Side-chain changes in an antibody Fv against an IPT/TIG domain

An arginine on a beta strand stands out at this site, offering a positive charge, hydrogen-bond donors and a long stem to pack against. It belongs to an IPT/TIG domain-containing protein from Pseudomonadota. All structures and binding verdicts here came from computation, not experiment.

Target sequence: MALSLIMLLGLVSPASAQSEIAAPVVNSVTPTSGPTAGGALVYISGSGFSHAQPTGAVKIGATNATYTIRSDTQITATAPANAAGTYDITVTTPGGTSVTSAADQYTYVAPPMVSSFSPSAGPTTAGRR

Starting Fv: VH: EVQLVESGGGLIQPGGSLRLSCAASGLTLSSSRMSWVRQAPGKGLEWVSVISTYGNTQYADSVKGRFTISRDNSKNTLYLQMNSLRAEDTAVYYCARLKDGLDSWGQGTLVTVSS VL: DIQMTQSPSSLSASVGDRVTITCQASQDIFFFLNWYQQKPGKAPKLLIYDANKLHTGVPSRFSGSGSGTDFTFTISSLQPEDIATYYCQQDIILPLTFGQGTRLEIK

Computed backbone of the complex, before any changes:
């Protein structure tokens, strides 16, 4: 009894309490694309977000985003600048890092070609969805 | 049912310090996001600070480094320690629960920073 | 930071009138927009959250609509007790930011 209980209590030690917390899941990101300069807001739906730290928990690729944890199911983030390409958005809590999937992908789109003058950068895609 | 009562406001000189308290009943502070919001006389509302259910804190740029939000879960009481006070900190200070919006507010406590 | 602009800054209306206040965000905030009522000398009171959801105990004459950057708050039939200043506020990202307020009076 005591050894069996110790094994169960060992599993519910501080580390076991964390192991009983499932890793977060990202179910959707909206919009799914934005400019390489960053700055667009991204709404992240999922589960398991409540334990995330206030900084460093949300990344787009390898780059930290700034964000607000609104609830266990909602994060709102500002996309950081990144090179053009498609990246996974991940959320990390003591329960682990969200497993990547097609549902968490965010695509950085390069702006129209800029020839030589910074004040006359070509058309900018202003809208976000 | 939910009741938030602020106290600790008063008149203070620039550079001084005050600690505001917010006694809560009808909710458990350890399971709620809590915020301070202020309103200068005759002016609009300005967010000051938030503390998460896990004790993580964030601050408006205007108060960062001078103000500290904290809570004592055993007393079910939220605090705002205000240091290096300036005239522009003069306001009514409200505590509020942040859930679906700021859905419960205290009555406010006035802080006046004047020579 | 997200700037919130309310219109108008003040208005007068008669009891029974339909009152409309607008709020514009400086960028897309989806539906993360709240409305508050503040009577003179009192704390603000939440009326509407998530753009269009009525907070518990709020009379049904109050409503909200909109998404993205443009939001509308409506009182369907103005009552004498509705004299107050009304604020919109985004909570999509910190810092939380409020509109400048709309002061509503009875003619």
């Amino acid at each position: 009894m005591a050894l069996s209980l110790i094994m169960l209590l060992g599993l519910v030690s501080p580390a076991s309490a964390q192991s009983e917390i499932a890793a977060p899941v990202v179910n959707s990101v909206t919009p799914t694309s934005g400019p390489t300069a960053g700055g667009a807001l991204v709404y992240i739906s999922g589960s398991g977000f409540s334990h995330a730290q206030p900084t460093g928990a949300v990344k787009i690729g390898a780059t930290n985003a700034t964000y607000t944890i609104r609830s266990d199911t909602q994060i709102t983030a500002t996309a950081p600048a990144n090179a053009a390409g498609t990246y996974d958005i991940t959320v990390t809590t003591p329960g682990g890092t969200s497993v990547t999937s097609a549902a968490d992908q965010y695509t950085y789109v390069a702006p129209p070609m800029v020839s030589s003058f910074s004040p006359s950068a070509g058309p900018t895609t202003a809208g976000r969805r | 049912e939910v009741q938030l009562v602020e106290s600790g406001g008063g008149l203070i000189q620039p550079g001084g310090s005050l600690r505001l308290s917010c006694a809560a009943s009808g909710l458990t502070l350890s399971s709620s996001r809590m915020s301070w919001v202020r309103q200068a006389p005759g002016k609009g509302l300005e967010w000051v600070s938030v503390i998460s259910t896990y004790g993580n804190t964030q601050y408006a740029d205007s108060v960062k480094g001078r103000f500290t939000i904290s809570r004592d879960n055993s007393k079910n009481t939220l605090y705002l320690q205000m240091n290096s006070l300036r005239a522009e900190d003069t306001a009514v200070y409200y505590c509020a629960r942040l859930k679906d919006g700021l859905d419960s507010w205290g009555q406010g406590t006035l802080v006046t920073v004047s020579s | 930071d997200i700037q919130m602009t309310q219109s108008p800054s003040s208005l007068s209306a008669s009891v029974g009138d339909r009152v409309t206040i607008t709020c514009q965000a400086s960028q897309d905030i989806f539906f993360f927009l709240n409305w508050y009522q503040q009577k003179p000398g009192k704390a603000p009171k939440l009326l509407i959250y998530d753009a269009n959801k009525l907070h518990t105990g709020v009379p049904s004459r109050f409503s909200g609509s909109g998404s993205g950057t443009d939001f509308t708050f409506t009182i369907s039939s103005l009552q004498p007790e509705d004299i107050a200043t009304y604020y919109c506020q985004q909570d999509i990202i910190l810092p939380l930011t409020f509109g400048q307020g709309t002061r509503l009076e009875i003619k």

Numbering runs sequentially along each chain, not by an antibody scheme. In the starting model, that arginine, target Arg70, formed salt bridges with light-chain Asp50 and Asp91. The light chain also covered target Leu41, Tyr43 and Thr76, while heavy-chain CDR-H2 reached the target loop from Ser50 to Pro54.

Design 1. The changes were heavy-chain p.Tyr54Val + light-chain p.Ile92His. Tyr54, in CDR-H2, lay against target Ser50 and His51 and hydrogen-bonded to the latter. Ile92, in CDR-L3, packed on target Leu41 and Thr76, with its backbone bonded to Thr76. Where both changes were made, predicted affinity slipped below that of the starting Fv. No reliable pose emerged, but losing a ring and putting a polar group beside a leucine were both plausible costs.

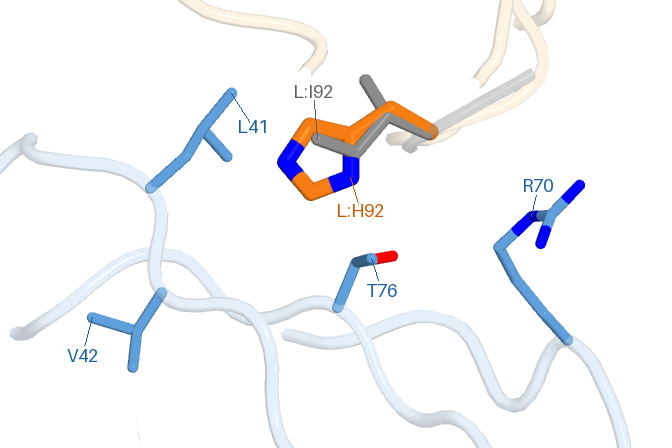
Light-chain p.Ile92His laid onto the earlier pose near target Leu41, Arg70 and Thr76, with the old side chain gray, the new one orange and target residues blue. Dashes in these pictures mark polar contacts in a single prediction; only those that persist from model to model count as bonds in the text.

Design 2. Light-chain p.Asp28Glu + p.Phe32Trp altered CDR-L1, where Asp28 grazed target Leu41 and Phe32 sat against target Tyr43, Arg70 and Thr76. In this variant, predicted recognition of the target was poorer. Its placement was uncertain, so crowding by the larger indole is only a guess.

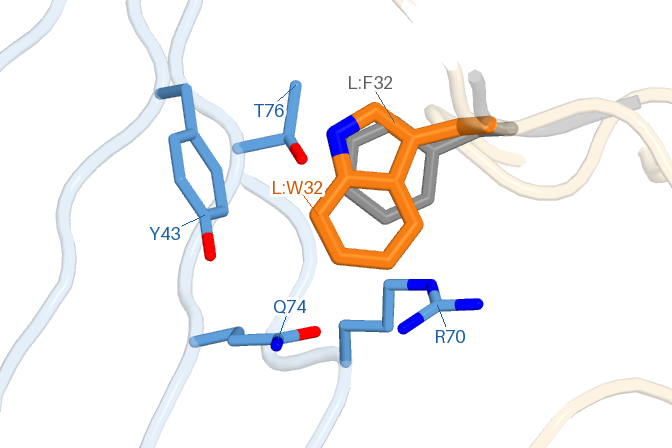
Light-chain p.Phe32Trp with target Tyr43, Arg70 and Thr76.

Design 3. Next came heavy-chain p.Arg33Gly + light-chain p.Asp28Gln. Arg33, in CDR-H1, packed on target Arg70 and hydrogen-bonded to its backbone, while Asp28 only brushed Leu41. The variant was modelled as a worse binder than the starting Fv and had no dependable pose. Glycine has no side chain to reach the target strand, although the light-chain change may also have mattered.

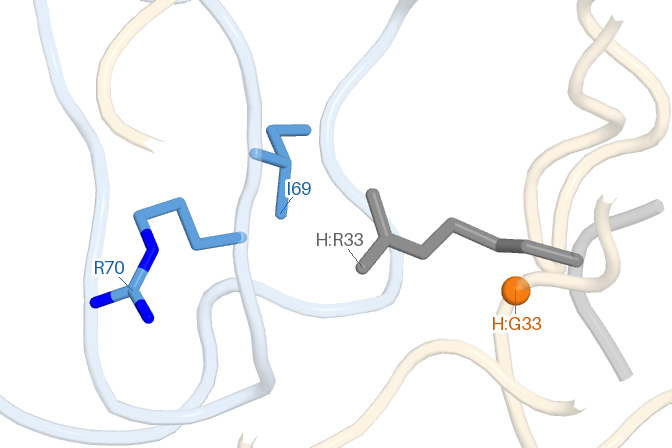
Heavy-chain p.Arg33Gly with target Ile69 and Arg70.

Design 4. Heavy-chain p.Arg33Gln + light-chain p.Phe31Ile replaced the same arginine, along with a CDR-L1 ring resting on target Tyr43. The predicted affinity trailed that of the starting Fv. Glutamine can donate hydrogen bonds but has less reach than arginine; without a trustworthy pose, neither change could be singled out.

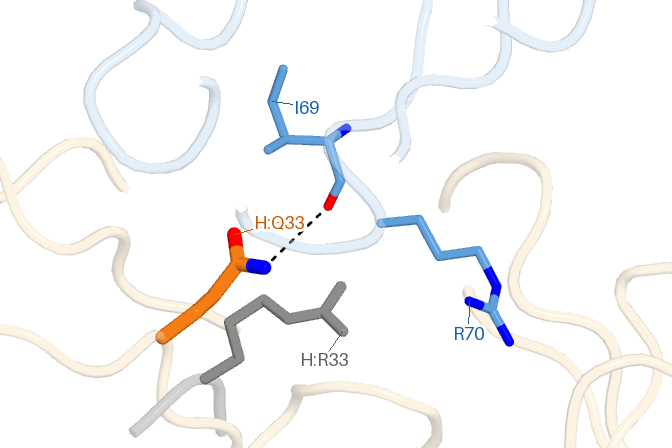
Heavy-chain p.Arg33Gln with target Ile69 and Arg70.

Design 5. This paired heavy-chain p.Asn56Arg + light-chain p.Ile92Asp. Asn56, in CDR-H2, touched target Pro54, and Ile92 covered target Leu41 and Thr76. Computationally, it bound unfavorably compared with the starting Fv, and its position was unresolved. Burying a carboxylate against leucine would be expensive, which may have contributed.

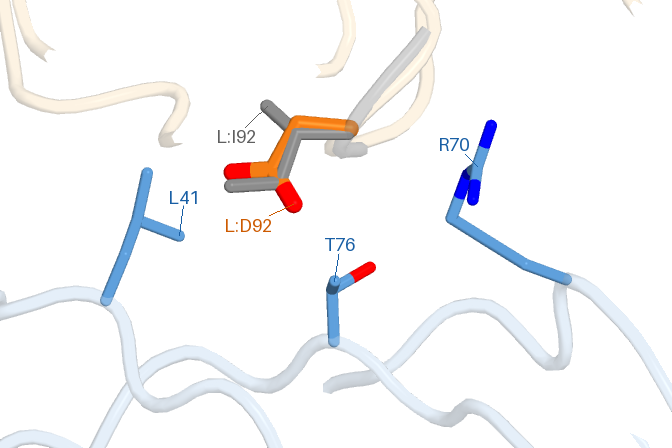
Light-chain p.Ile92Asp laid onto the earlier pose near target Leu41, Arg70 and Thr76.

Design 6. Heavy-chain p.Asn56Arg + light-chain p.Ile93Thr changed the residue beside target Pro54 and a CDR-L3 isoleucine lying on target Leu41. With these changes, expected affinity fell, again without a convincing pose. Arg56 had now appeared in two losing designs, but never alone, and threonine also took away hydrophobic surface. The starting Fv remained the best design so far.

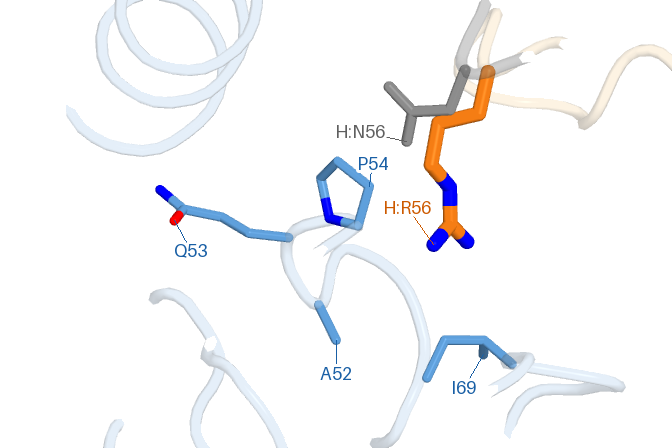
Heavy-chain p.Asn56Arg with target Ala52, Gln53 and Pro54.

Design 7. The changes were light-chain p.Phe31Thr + p.Leu94Asn. Phe31 rested on target Tyr43, and Leu94, in CDR-L3, scarcely reached target Thr68. Predicted recognition was better, and both changes were carried forward. The pose shifted: the backbone of Asn94 hydrogen-bonded to Thr68, Thr31 had no lasting target contact, and light-chain Phe32 left Thr76. Since the new bond used the binder's backbone, the gain may have come from reseating the loops, and either change could have driven that.

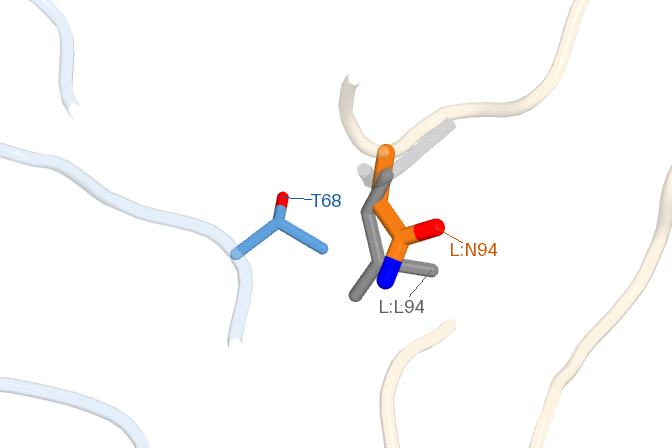
Light-chain p.Leu94Asn with target Thr68.

Design 8. Heavy-chain p.Tyr54Trp enlarged the ring that lay on target Ser50 and His51. The variant was predicted to be a better binder than the best design so far, and it took over. Trp54 kept both neighbors and also reached target Ile69. As this was the only change, the gain was attributable to tryptophan, probably because the broader indole bridged the loop and a hydrophobic strand residue.

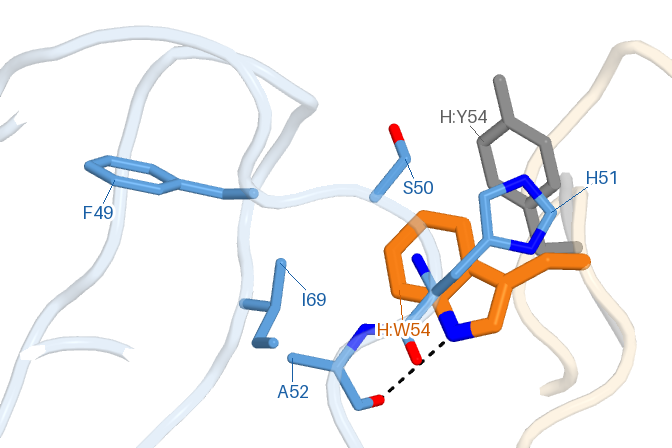
Heavy-chain p.Tyr54Trp with target Ser50, His51 and Ile69.

Design 9. Heavy-chain p.Arg33Lys replaced the side chain that leaned on target Arg70 and bonded to its backbone. The computed affinity roughly equalled that of the best design so far, so Arg33 stayed. Lysine bonded to the backbone of target Ile69 instead and no longer packed on Arg70. One long donor reaching this strand apparently served about as well as another.

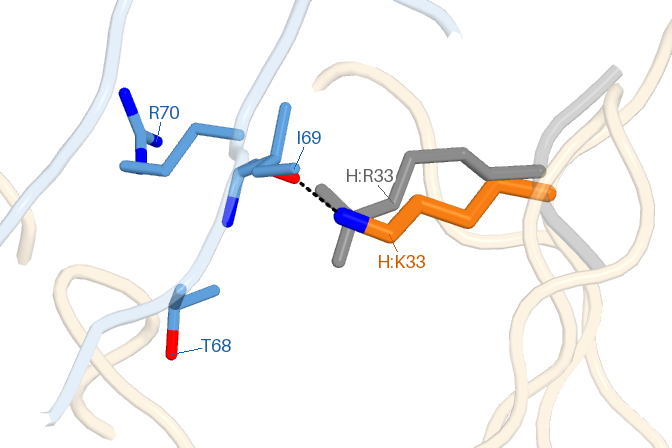
Heavy-chain p.Arg33Lys with target Ile69 and Arg70.

Design 10. Heavy-chain p.Arg33Trp + light-chain p.Phe32Tyr changed two neighbors of target Arg70. Arg33 bonded to its backbone, and Phe32 packed on both it and target Tyr43. Computationally, the variant bound less favorably than the best design so far. Tyr32 kept its packing and added a hydrogen bond to Tyr43, whereas Trp33 lay on Arg70 without the backbone bond. That loss may have outweighed the addition, though the hydroxyl could have carried its own cost.

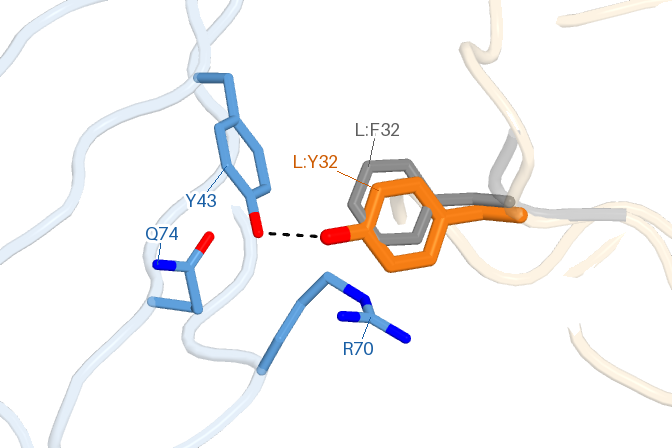
Light-chain p.Phe32Tyr with target Tyr43 and Arg70.

Design 11. Heavy-chain p.Trp54Tyr + light-chain p.Phe30Ile replaced the indole spanning target Ser50, His51 and Ile69, and a CDR-L1 ring that now sat on target Thr30. Where these changes were made, modelled affinity slipped. Tyr54 fell short of Ile69, and Ile30 settled on target Tyr43. Heavy-chain Arg33 also stopped packing on Arg70, and light-chain Gln27 left Leu41. This agreed with design 8, but the share due to Ile30 was unknown.

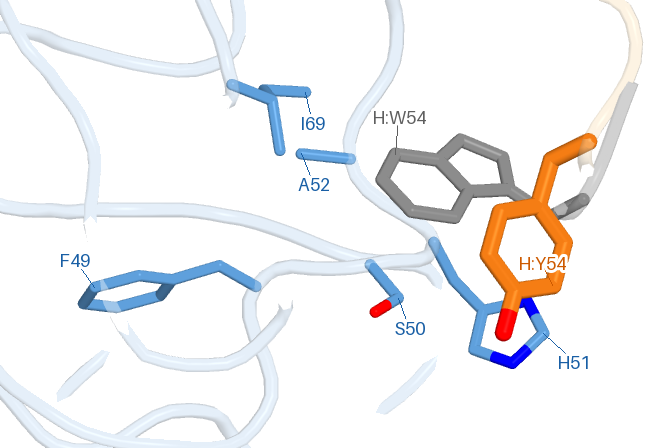
Heavy-chain p.Trp54Tyr with target Ser50, His51 and Ile69.

Design 12. Light-chain p.Ile93Val trimmed one carbon from a side chain packed on target Leu41 and Thr76. In this variant, predicted recognition was far poorer. Valine only skimmed Leu41, Thr68 and Thr76, and heavy-chain Trp54 lost Ile69 as well. The full length of isoleucine seemed necessary to fill this spot and keep the whole Fv seated.

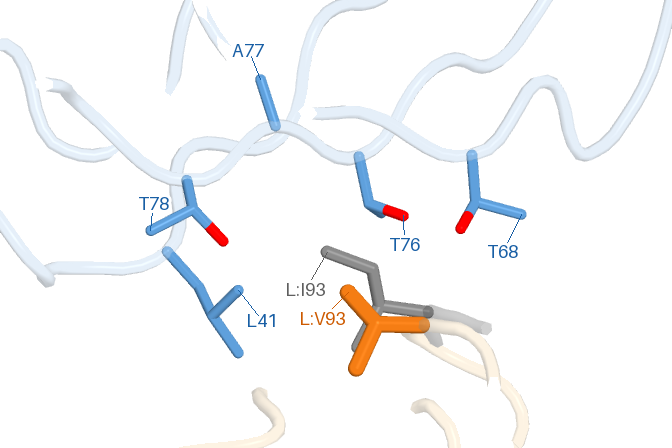
Light-chain p.Ile93Val with target Leu41, Thr68 and Thr76.

Design 13. Heavy-chain p.Arg33Thr + light-chain p.Phe30Thr replaced the donor to the target Arg70 backbone and the ring on target Thr30. The variant was predicted to be a much worse binder than the best design so far, still design 8. Heavy-chain Thr33 made no persistent contact, light-chain Thr30 lay on target Tyr43, and light-chain Ile92 came off Leu41. Threonine was probably too short at one or both positions.

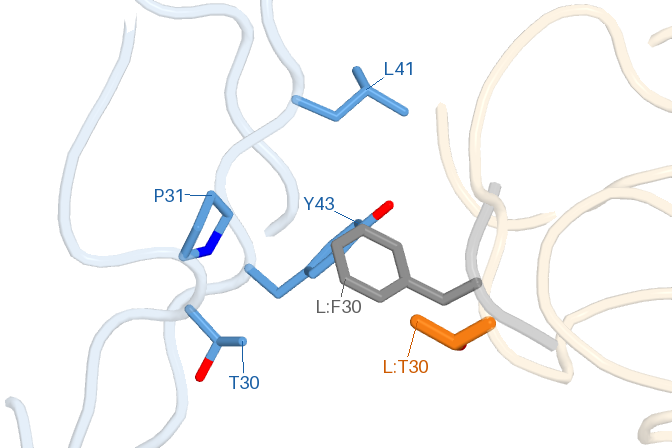
Light-chain p.Phe30Thr with target Thr30, Leu41 and Tyr43.

Design 14. Light-chain p.Gln27Leu + p.Ile92Val changed two residues touching target Leu41. Gln27 did so from CDR-L1, and Ile92 also packed on and backbone-bonded to target Thr76. The predicted affinity exceeded that of the best design so far, and both changes were kept. The new residues preserved those contacts, and light-chain Phe30 joined them on Leu41. Leucine offered a more hydrophobic partner and valine may have let the cluster close up, but their effects were not separated.

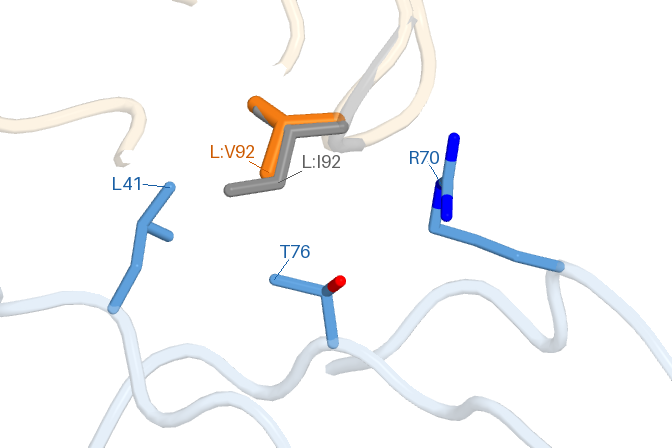
Light-chain p.Ile92Val with target Leu41, Arg70 and Thr76.

Design 15. Light-chain p.Leu27Tyr + p.Asp28Trp put aromatics in place of a leucine packed on target Leu41 and an aspartate at its fringe. Computationally, this bound very unfavorably compared with the best design so far. Tyr27 still met Leu41 and Trp28 hardly did, while heavy-chain Trp54 lost Ile69 and light-chain Ile93 lost Thr76. The added bulk may have levered the Fv out of position.

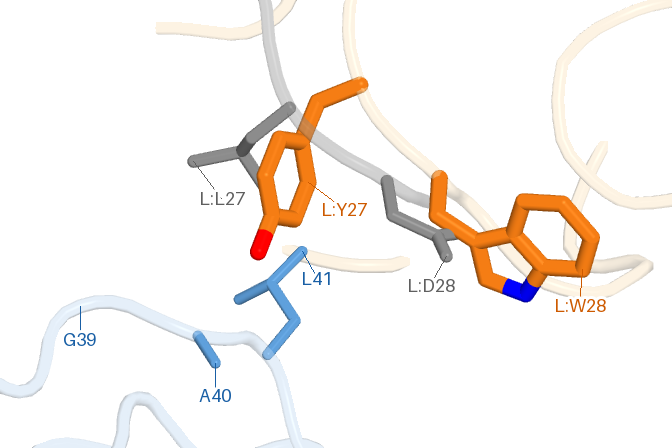
Light-chain p.Leu27Tyr + p.Asp28Trp with target Gly39, Ala40 and Leu41.

Design 16. Heavy-chain p.Arg33Tyr replaced an arginine that packed on target Arg70 and bonded to its backbone, with the two positive charges close together. Where this change was made, predicted affinity was about preserved, and Arg33 was retained. Tyrosine bonded to the backbone of target Ile69, as lysine had. Relief of charge repulsion may have offset the lost packing, and a positive charge appeared unnecessary here.

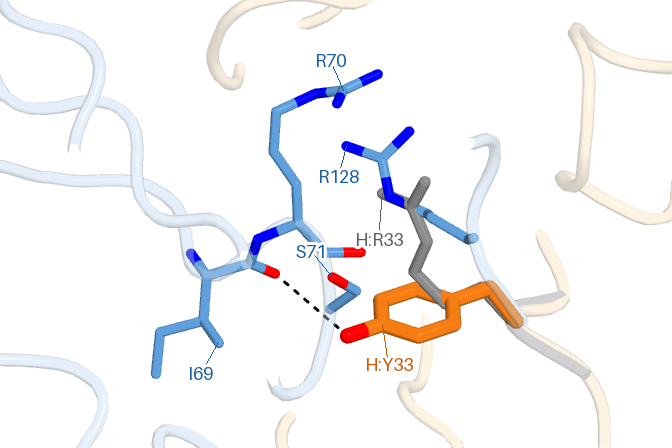
Heavy-chain p.Arg33Tyr, with the old binder laid onto the new pose, near target Ile69 and Arg70.

The best overall was design 14, carrying heavy-chain p.Tyr54Trp and light-chain p.Gln27Leu + p.Phe31Thr + p.Ile92Val + p.Leu94Asn. It had a confidently modelled interface and was predicted to bind far better than the start.

Final Fv: VH: EVQLVESGGGLIQPGGSLRLSCAASGLTLSSSRMSWVRQAPGKGLEWVSVISTWGNTQYADSVKGRFTISRDNSKNTLYLQMNSLRAEDTAVYYCARLKDGLDSWGQGTLVTVSS VL: DIQMTQSPSSLSASVGDRVTITCQASLDIFTFLNWYQQKPGKAPKLLIYDANKLHTGVPSRFSGSGSGTDFTFTISSLQPEDIATYYCQQDVINPLTFGQGTRLEIK

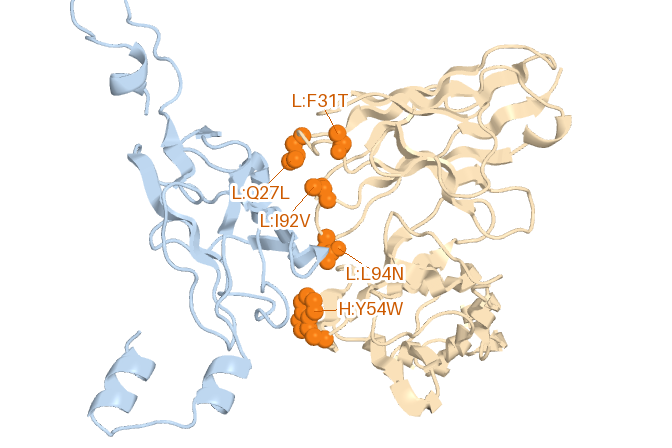
The whole final complex, with the target pale blue, the binder pale orange and side chains that differ from the start as orange spheres.

For this target, the predictions favored a snug hydrophobic cluster around Leu41, built from light-chain Leu27, Phe30, Val92 and Ile93. Phe30 extended across target Thr30, Pro31, Val42 and Tyr43, and the backbones of light-chain Val92 and Asn94 bonded to target Thr76 and Thr68. Target Arg70 was held by light-chain Phe32 and a salt bridge from Asp91, which was never varied. At heavy-chain 33, the models favored a long donor able to reach the backbone of target Ile69 or Arg70, with Arg, Lys and Tyr comparable. Heavy-chain 54 did best as tryptophan spanning target Ser50, His51 and Ile69, beside Asn56 bonded to the target Ala52 backbone.

The clearest thing to avoid in these predictions was shortening light-chain Ile93. On weaker evidence from paired changes, they also disfavored aromatics at light-chain 27 and 28 together, smaller residues at light-chain 30, larger rings at light-chain 32, polar residues at light-chain 92, short side chains or tryptophan at heavy-chain 33, and arginine at heavy-chain 56.